Fitting a nanobody to Endoribonuclease L-PSP

This site on Endoribonuclease L-PSP poses a mixed chemical problem. Its helices and loops set a tryptophan and other oily side chains among arginines and acids, so a binder must cover greasy surface while finding partners for the charges beside it.

The target sequence: MGDIVDVPGVTTGTSPYPSARRVGDLVFVSGQVSFDDTGHVVGTDVVEQTRHSLTRLDRVLAAAGTTLHDIASATVYLANAGDAPRFNEEWMRWFAAEHRPARATVVADLLDPQLLVEIQAIAVTGRGSTEGKEAE

The starting binder, a nanobody: QVQLQESGGGSVQAGGSLRLSCVASGSISDFLFMDWYRQAPGKQRELVAGISEWGRIIYGDFVKGRFTISRDNAKNTVYLQMDSLKPEDTAVYYCAAYARDTSGYSSQYWGHGTQVTVSS

Computed backbone of the complex, before any changes:
């Protein structure tokens, strides 16, 4: 697997950042927001936007050879502090207690005024190493 | 492939009850959650209720305690108990699932819907 991951509909080779970077066992995923593949905002409330943002994050993780269960750390930017309870309700549907990532959650202005949430994650590849033993 | 089949829709008088069921089948390695959405004529599709594989539940704000979602993991089935039905609950109700297939890709899958009609 290469260091640079570009997922169709998320980034291209000409984007200012990739969908993710692999560095050893670490996968650094660029912030995910609730865009469709053409850059239009999906969803009008934080629950719907969290769901779509996590769907996009899951796509990027899969392309990087990881899963949502591999996320160790997340940073969450909310446009409105009042959205935190509903955001957490949706978030908790995506992570079992034993797989919950460490998380910072803060209020920030997002670049598109329709966006309510942005999620950046760091994942650690596989718990048990599955070494590729196969010879050539 | 993942397939979702709804059942239990129909017509009922205001104040009545219905129980919807959705059975999931197909080649799947992980079901993260299963949800009910609804769409009334001329309206956007909206979340009614959702339940994760480990039992975390969310409801749409309009539900206000009238509906209850539950899941039978042994049968890959999710249920929606709908009580105190009102005419504004009239809609097509869709089952949806977020699931990882055996190829490792996650997707949202939709059933074809079941009609619920509540008459005054």
């Amino acid at each position: 697997m290469g260091d640079i991951v570009d997922v169709p509909g998320v980034t291209t080779g000409t984007s200012p950042y990739p969908s993710a970077r692999r560095v050893g066992d670490l996968v650094f995923v660029s912030g995910q927001v609730s865009f469709d593949d053409t850059g239009h905002v999906v969803g009008t409330d934080v629950v719907e936007q969290t769901r779509h943002s996590l769907t996009r994050l899951d796509r990027v993780l899969a392309a990087a050879g990881t899963t949502l269960h591999d996320i160790a750390s997340a940073t969450v930017y909310l446009a409105n502090a009042g959205d935190a309870p509903r955001f957490n309700e949706e978030w908790m549907r995506w992570f079992a207690a034993e797989h919950r990532p460490a998380r910072a959650t803060v209020v920030a202005d997002l670049l598109d005024p329709q966006l309510l949430v942005e999620i950046q994650a760091i994942a650690v590849t596989g718990r048990g190493s599955t070494e590729g033993k196969e010879a050539e | 492939q993942v397939q979702l089949q709804e059942s239990g829709g129909g017509s009922v008088q205001a104040g009545g009850s219905l129980r919807l069921s959705c059975v999931a089948s197909g080649s799947i390695s992980d079901f993260l959650f299963m949800d009910w959405y609804r769409q009334a004529p001329g309206k956007q599709r909206e979340l009614v209720a959702g339940i994760s594989e480990w039992g975390r539940i969310i409801y749409g704000d309009f539900v206000k305690g009238r509906f209850t979602i539950s899941r039978d993991n042994a049968k890959n089935t999710v249920y929606l108990q709908m009580d105190s039905l009102k005419p504004e609950d009239t809609a097509v109700y869709y089952c949806a699932a977020y699931a990882r297939d055996t190829s490792g890709y996650s997707s949202q899958y939709w059933g074809h819907g079941t009609q619920v009609t509540v008459s005054s």

Residues are numbered sequentially along each chain, not by an antibody scheme. All structures and binding effects here come from computation rather than measurement. Each candidate makes swaps in the binder and is compared with the best design so far.

If L32F+F33L+W54F were adopted, would it be worth keeping? In CDR1, L32 touches target W94 and F33 touches target R51, R93 and W94. In CDR2, W54 lies against target W94, F95 and A96.

Prediction: Yes, binding improves greatly, and all three swaps carry forward. F32 reaches target L68 as well as W94, L33 keeps R93 and W94, and F54 keeps the same partners. Redistributing bulk probably improves the fit around target W94, though no swap can be credited alone.

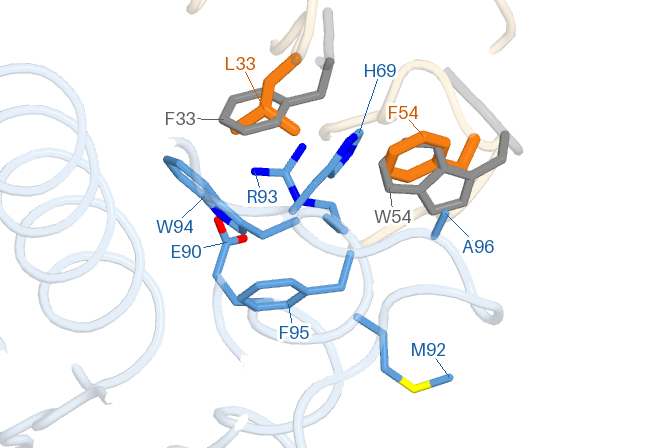
W54F and F33L near target R93, W94, F95 and A96, with old side chains gray, new ones orange and target residues blue. Only one of the repeated predictions is pictured each time, with dashes for its possible hydrogen bonds; the description keeps to bonds found in a majority of the models.

Does S52N+F54W+R56Q+I58T enhance predicted binding? In CDR2, S52 hydrogen-bonds to the backbone of target R93, F54 covers target W94 through A96, R56 touches target M92 and R93, and I58 contacts several target residues, including R86 and R93.

Prediction: No, binding is essentially unaltered, and the candidate is set aside. N52 keeps the hydrogen bond, while Q56 and T58 only graze the target. The binder shifts, with W54 meeting target H69, A96 and K133. New bonds from binder E53 to H69 and K133 may offset those lost at target R86.

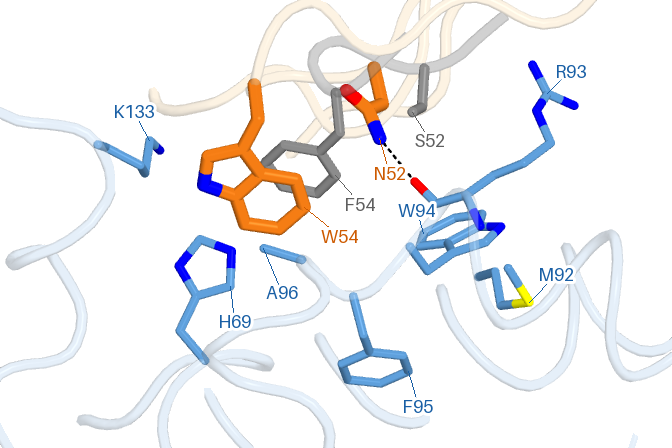
F54W and S52N near target H69, R93, W94, A96 and K133.

True or false: F32L+I58Q+Y98F+R100G is predicted to bind less tightly than the best design so far. F32 touches target L68 and W94, and I58 lies along target R86 and R93. In CDR3, Y98 contacts target T55 and W94 and hydrogen-bonds to target D58, which also forms a salt bridge with binder R100.

Prediction: True, it is expected to bind far less tightly and is dropped. No reliable bound arrangement emerges. Removing two polar partners of target D58 at once is a plausible cause.

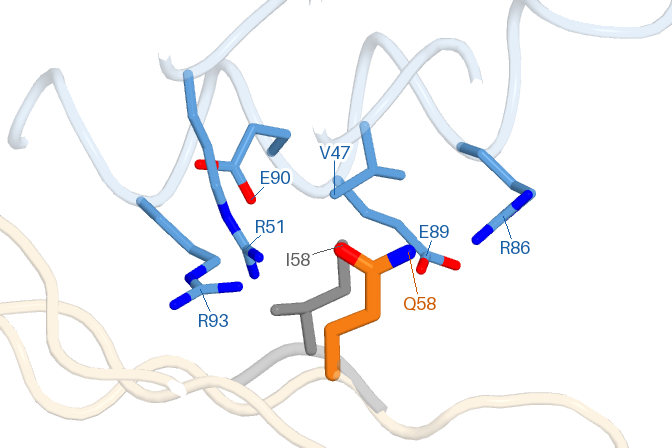
I58Q near target V47, R86, E89, E90 and R93.

Estimate whether S52N+S107G improves, impairs or maintains binding. S52 bonds to the backbone of target R93, while S107 in CDR3 has no lasting contact.

Prediction: Likely maintains, so nothing is carried forward. N52 preserves the bond and G107 brushes target T55. The binder shifts, trading some contacts for others. Either small polar side chain seems able to serve at position 52.

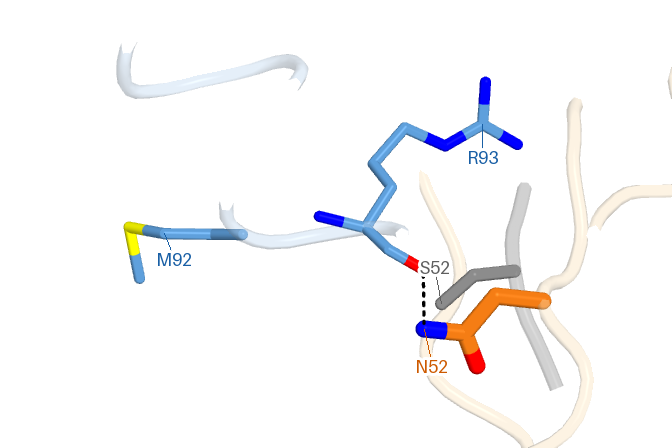
S52N near target M92 and R93.

Is E53Q+Y98V harmful or helpful? E53 in CDR2 has no steady partner, and Y98 touches target T55 and W94 while bonding to D58.

Prediction: Helpful, apparently, and both swaps are kept. Q53 hydrogen-bonds to target H69, and V98 nestles against target R51, T55 and W94. Binder F32, F54 and R100 gain contacts while I58 loses some. The compact valine may let the loops settle closer, and the tyrosine's hydrogen bond appears dispensable.

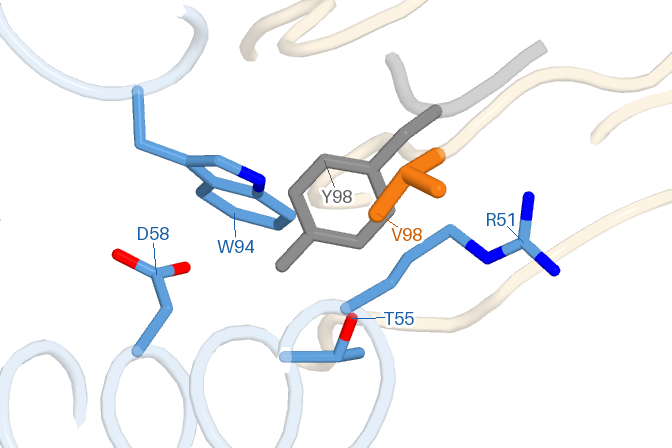
Y98V near target R51, T55, D58 and W94.

How does V98Q+R100L+Q108E affect computed affinity? V98 sits against target R51, T55 and W94. R100 pairs with target D58, touches A62 and bonds to the backbone of T66. Q108 in CDR3 rests on target R51.

Prediction: Affinity decreases sharply, and the candidate is discarded. Q98 bonds to target T55 and E108 pairs with target R51, but L100 holds nothing and the binder shifts. Leucine can make neither of arginine's polar links, which probably outweighs the gains.

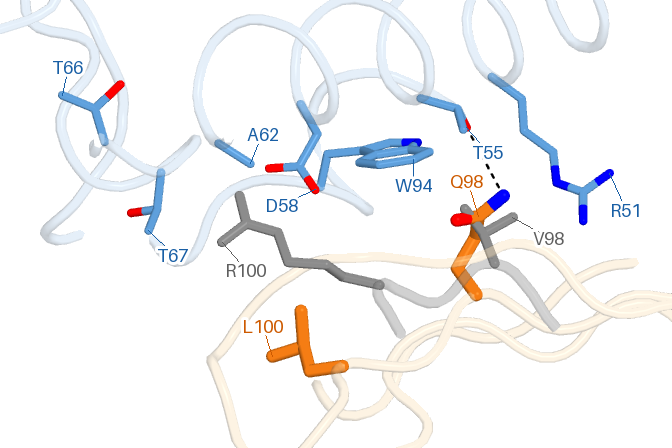
V98Q and R100L near target R51, T55, D58, T66 and W94.

Would L33Y+R100E be worth adopting? L33 now fits against target R51, R93 and W94, and R100 holds target D58, A62 and T66.

Prediction: No, binding declines steeply. The model finds no convincing placement. Glutamate would face the like charge of target D58, and tyrosine may crowd the space leucine fills.

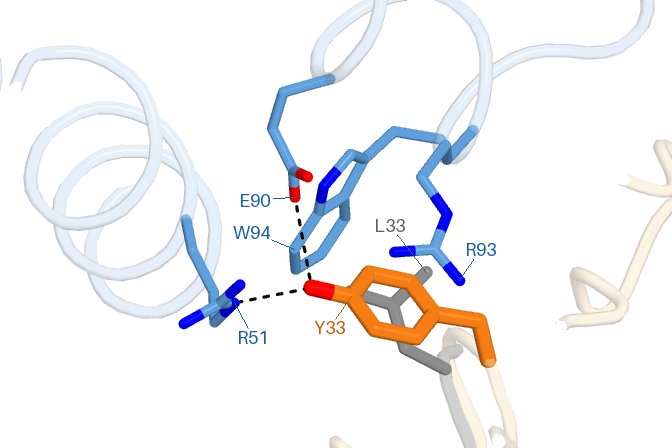
L33Y near target R51, E90, R93 and W94.

Does L33F+R56E+Q108E enhance modelled binding? L33 touches target R51, R93 and W94, R56 touches target M92 and R93, and Q108 touches target R51.

Prediction: No, it greatly reduces binding and is rejected. F33 keeps the same neighbours, E56 only skims target M92, and E108 bonds to target H52. Binder R100 loses target A62 and T66. The bulkier ring may disturb the seating, but the contacts do not clearly explain so large a drop.

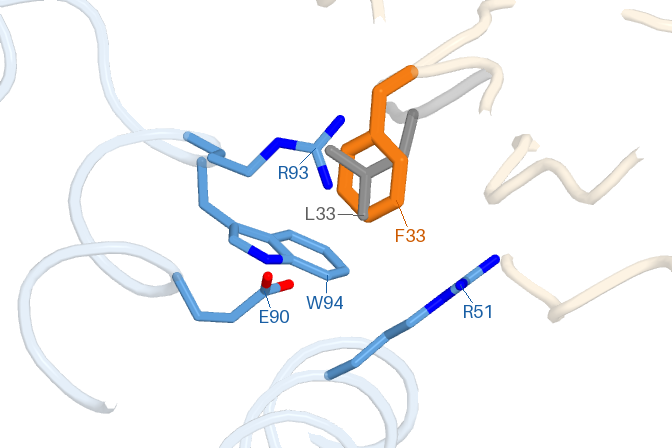
L33F near target R51, E90, R93 and W94.

True or false: F32V+Q53E+F54V+G104Q is expected to bind less tightly than the best design so far. F32 covers target D58, L68 and W94, Q53 bonds to target H69, and F54 covers target H69 and W94 through A96. G104 in CDR3 grazes target A62.

Prediction: True, by a wide margin, so it is dropped. No trustworthy complex results. Two valines probably cannot cover the surface that two rings did.

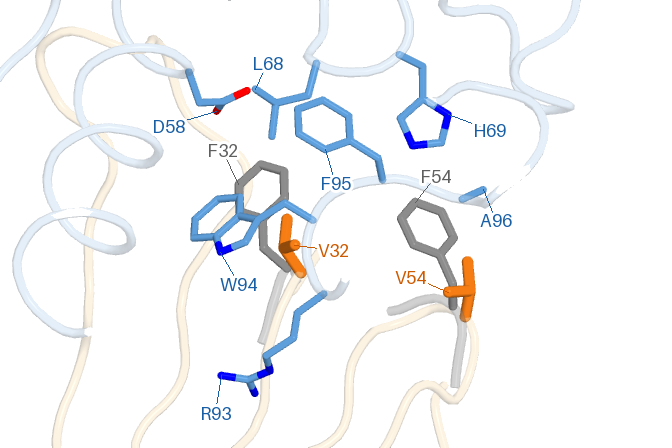
F54V and F32V, laid onto the earlier design's pose, near target L68, H69, W94 and F95.

Does F54L+R56H+Y105K+S106R improve, impair or maintain predicted binding? F54 lies on the target patch around F95, and R56 on target M92 and R93. In CDR3, Y105 bonds to target R59, and S106 to both D58 and R59.

Prediction: Likely impairs, severely, and it is left behind. The binder shifts, H56 touches target R93, and R106 forms a salt bridge with target D58. However, L54 loses its grip and K105 puts a positive charge beside target R59. Lost packing and repulsion may both contribute.

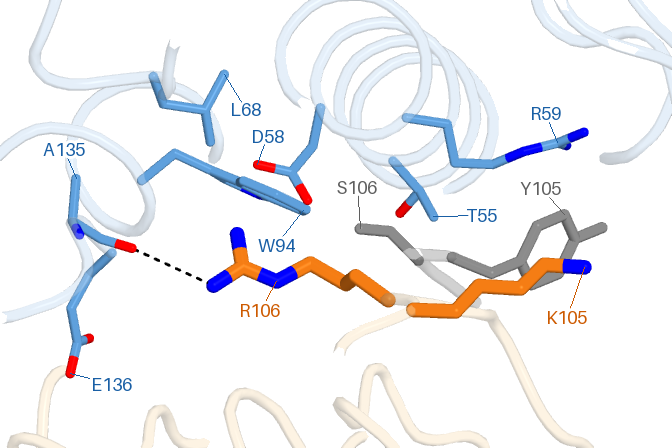
S106R and Y105K near target T55, D58, R59 and W94.

Is F32P+F54V+R56K harmful or helpful? F32 and F54 both flank target W94, and R56 touches target M92 and R93.

Prediction: Very harmful, apparently, and none is kept. K56 still reaches target R93, but P32 and V54 lose steady contact. The binder moves, bringing its framework against target T44 and E48. This suggests the rings help hold it in place.

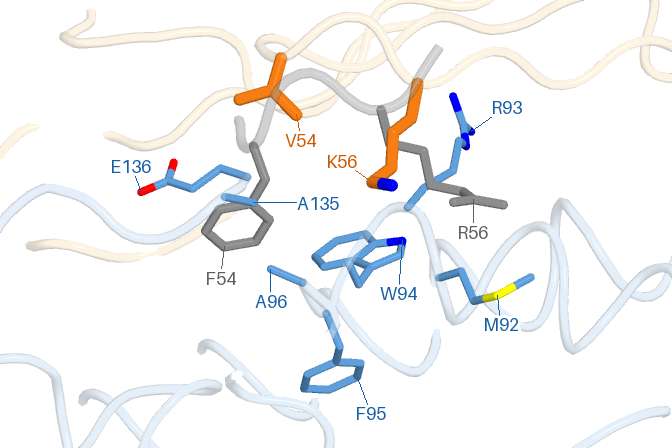
F54V and R56K near target M92, R93, W94 and F95.

Evaluate the effect of F32W+F54S+Y105R on computed affinity. F32 touches target D58, L68 and W94, F54 spans target H69 and W94 through A96, and Y105 leans on and bonds to target R59.

Prediction: Affinity decreases greatly, and the candidate is dropped. W32 retains target L68 and W94, but S54 and R105 find no stable partners as the binder shifts. Serine is probably too small, and arginine poorly suited to facing another arginine.

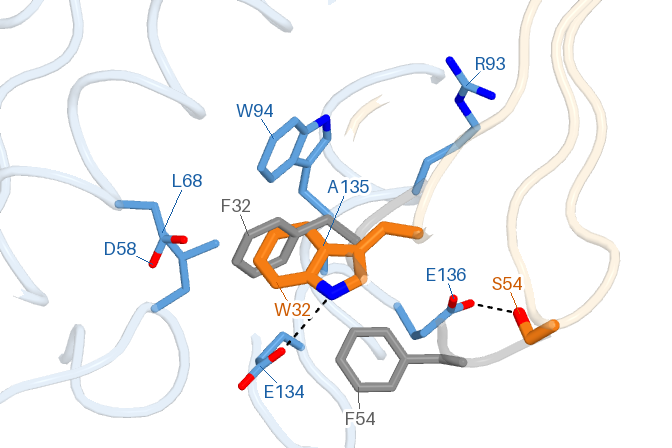
F32W and F54S near target D58, L68, R93 and W94.

If F31I+S52N+S107G+Q108E were adopted, would it be worth keeping? F31 in CDR1 has no steady contact, S52 bonds to target R93, S107 brushes target T55 and R59, and Q108 rests on target R51.

Prediction: Yes, binding improves, and all four carry forward. I31, N52 and G107 behave much like their predecessors, while E108 forms a salt bridge with target R51 and a hydrogen bond to H52. That pairing may help, although Q108E also appears in two much poorer candidates, so its companions matter.

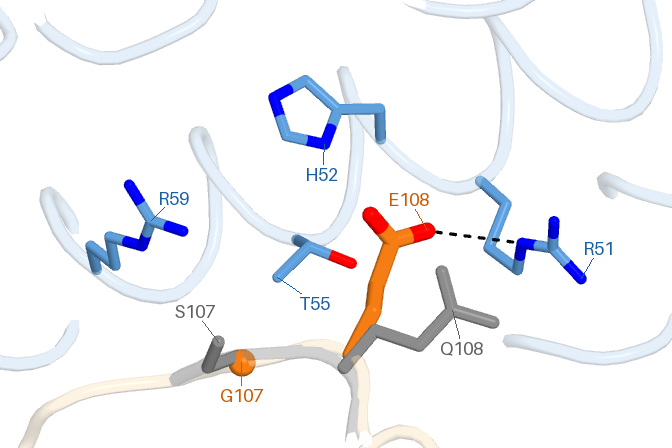
Q108E and S107G near target R51, H52, T55 and R59.

Does F32T+V98E+E108T enhance predicted binding? F32 and V98 both press on target W94, and E108 engages target R51 and H52.

Prediction: No, it reduces binding drastically and is rejected. No dependable pose is found. The swaps probably strip oily cover from target W94, put a charge beside it and forfeit a salt bridge.

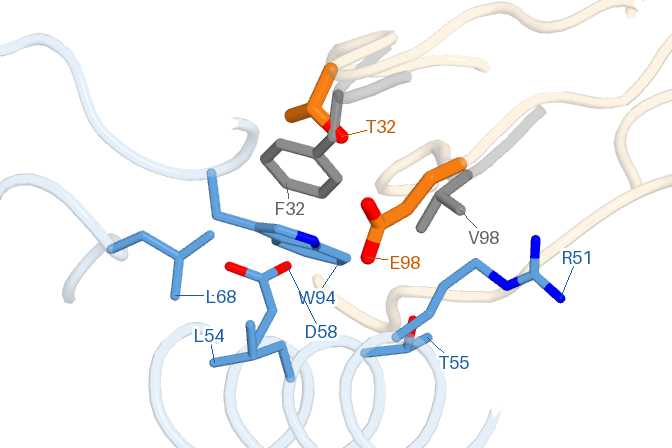
V98E and F32T, laid onto the earlier design's pose, near target R51, T55, L68 and W94.

True or false: R100S+Y105L is predicted to bind less tightly than the best design so far. R100 holds target D58, A62 and T66, and Y105 holds target R59.

Prediction: True, modelled binding is much weaker, so it is discarded. Neither new residue makes steady contact, and the binder shifts. Serine lacks the reach and charge, and leucine the hydroxyl, that seem to secure CDR3.

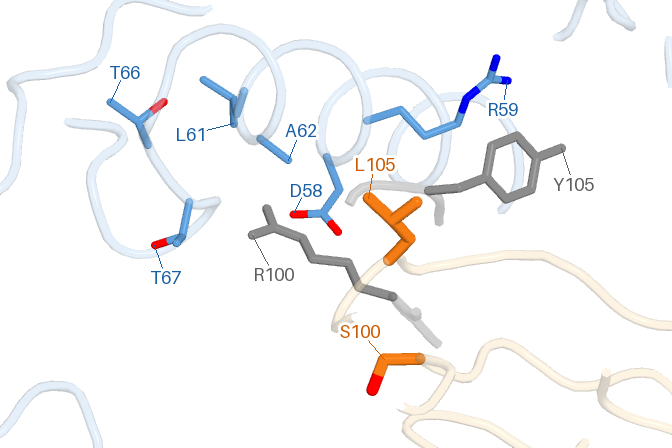
R100S and Y105L near target D58, R59, A62 and T66.

Estimate whether D30I+R56E+A99I improves, impairs or maintains binding. D30 in CDR1 and A99 in CDR3 have no steady contacts, and R56 now touches only target M92.

Prediction: Likely improves, and the swaps are kept. Neither isoleucine engages the target and E56 merely grazes M92, so the contacts leave the gain unexplained. With R56E and Q108E both tolerated here, L33F becomes the likelier cause of their earlier shared setback.

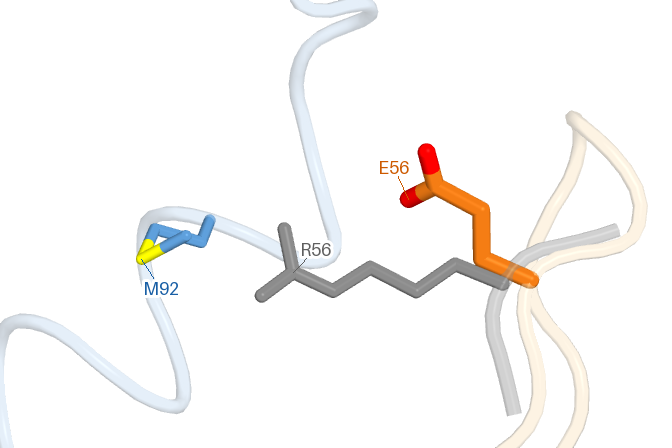
R56E near target M92.

This last design is the best overall, predicted to bind far better than the start, with a confidently modelled interface: QVQLQESGGGSVQAGGSLRLSCVASGSISIIFLMDWYRQAPGKQRELVAGINQFGEIIYGDFVKGRFTISRDNAKNTVYLQMDSLKPEDTAVYYCAAVIRDTSGYSGEYWGHGTQVTVSS

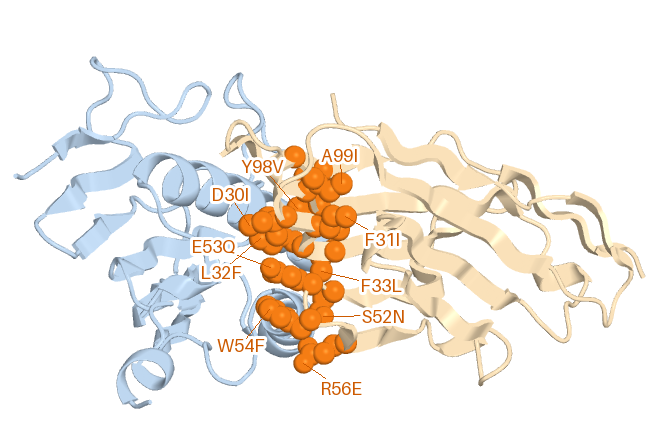
The final complex, with the target pale blue, the binder pale orange and side chains that differ from the start as orange spheres.

What does this target want? The predictions favor oily cover around its W94: phenylalanine at binder position 32, compact L33 and V98, and an aromatic ring at 54 over target F95 and A96. They favor polar partners around that core. Binder D35 pairs with target R51 and R93, Y37 bonds to R51, and serine or asparagine at 52 bonds to the R93 backbone. Binder R100 and S106 hold target D58, Y105 holds target R59, and E108 meets target H52.

The predictions disfavor shrinking the side chains at 32 or 54, restoring a ring at 33, placing a polar group at 98, replacing R100, or putting a positive charge at 105. Because every candidate combines swaps, each preference remains an inference.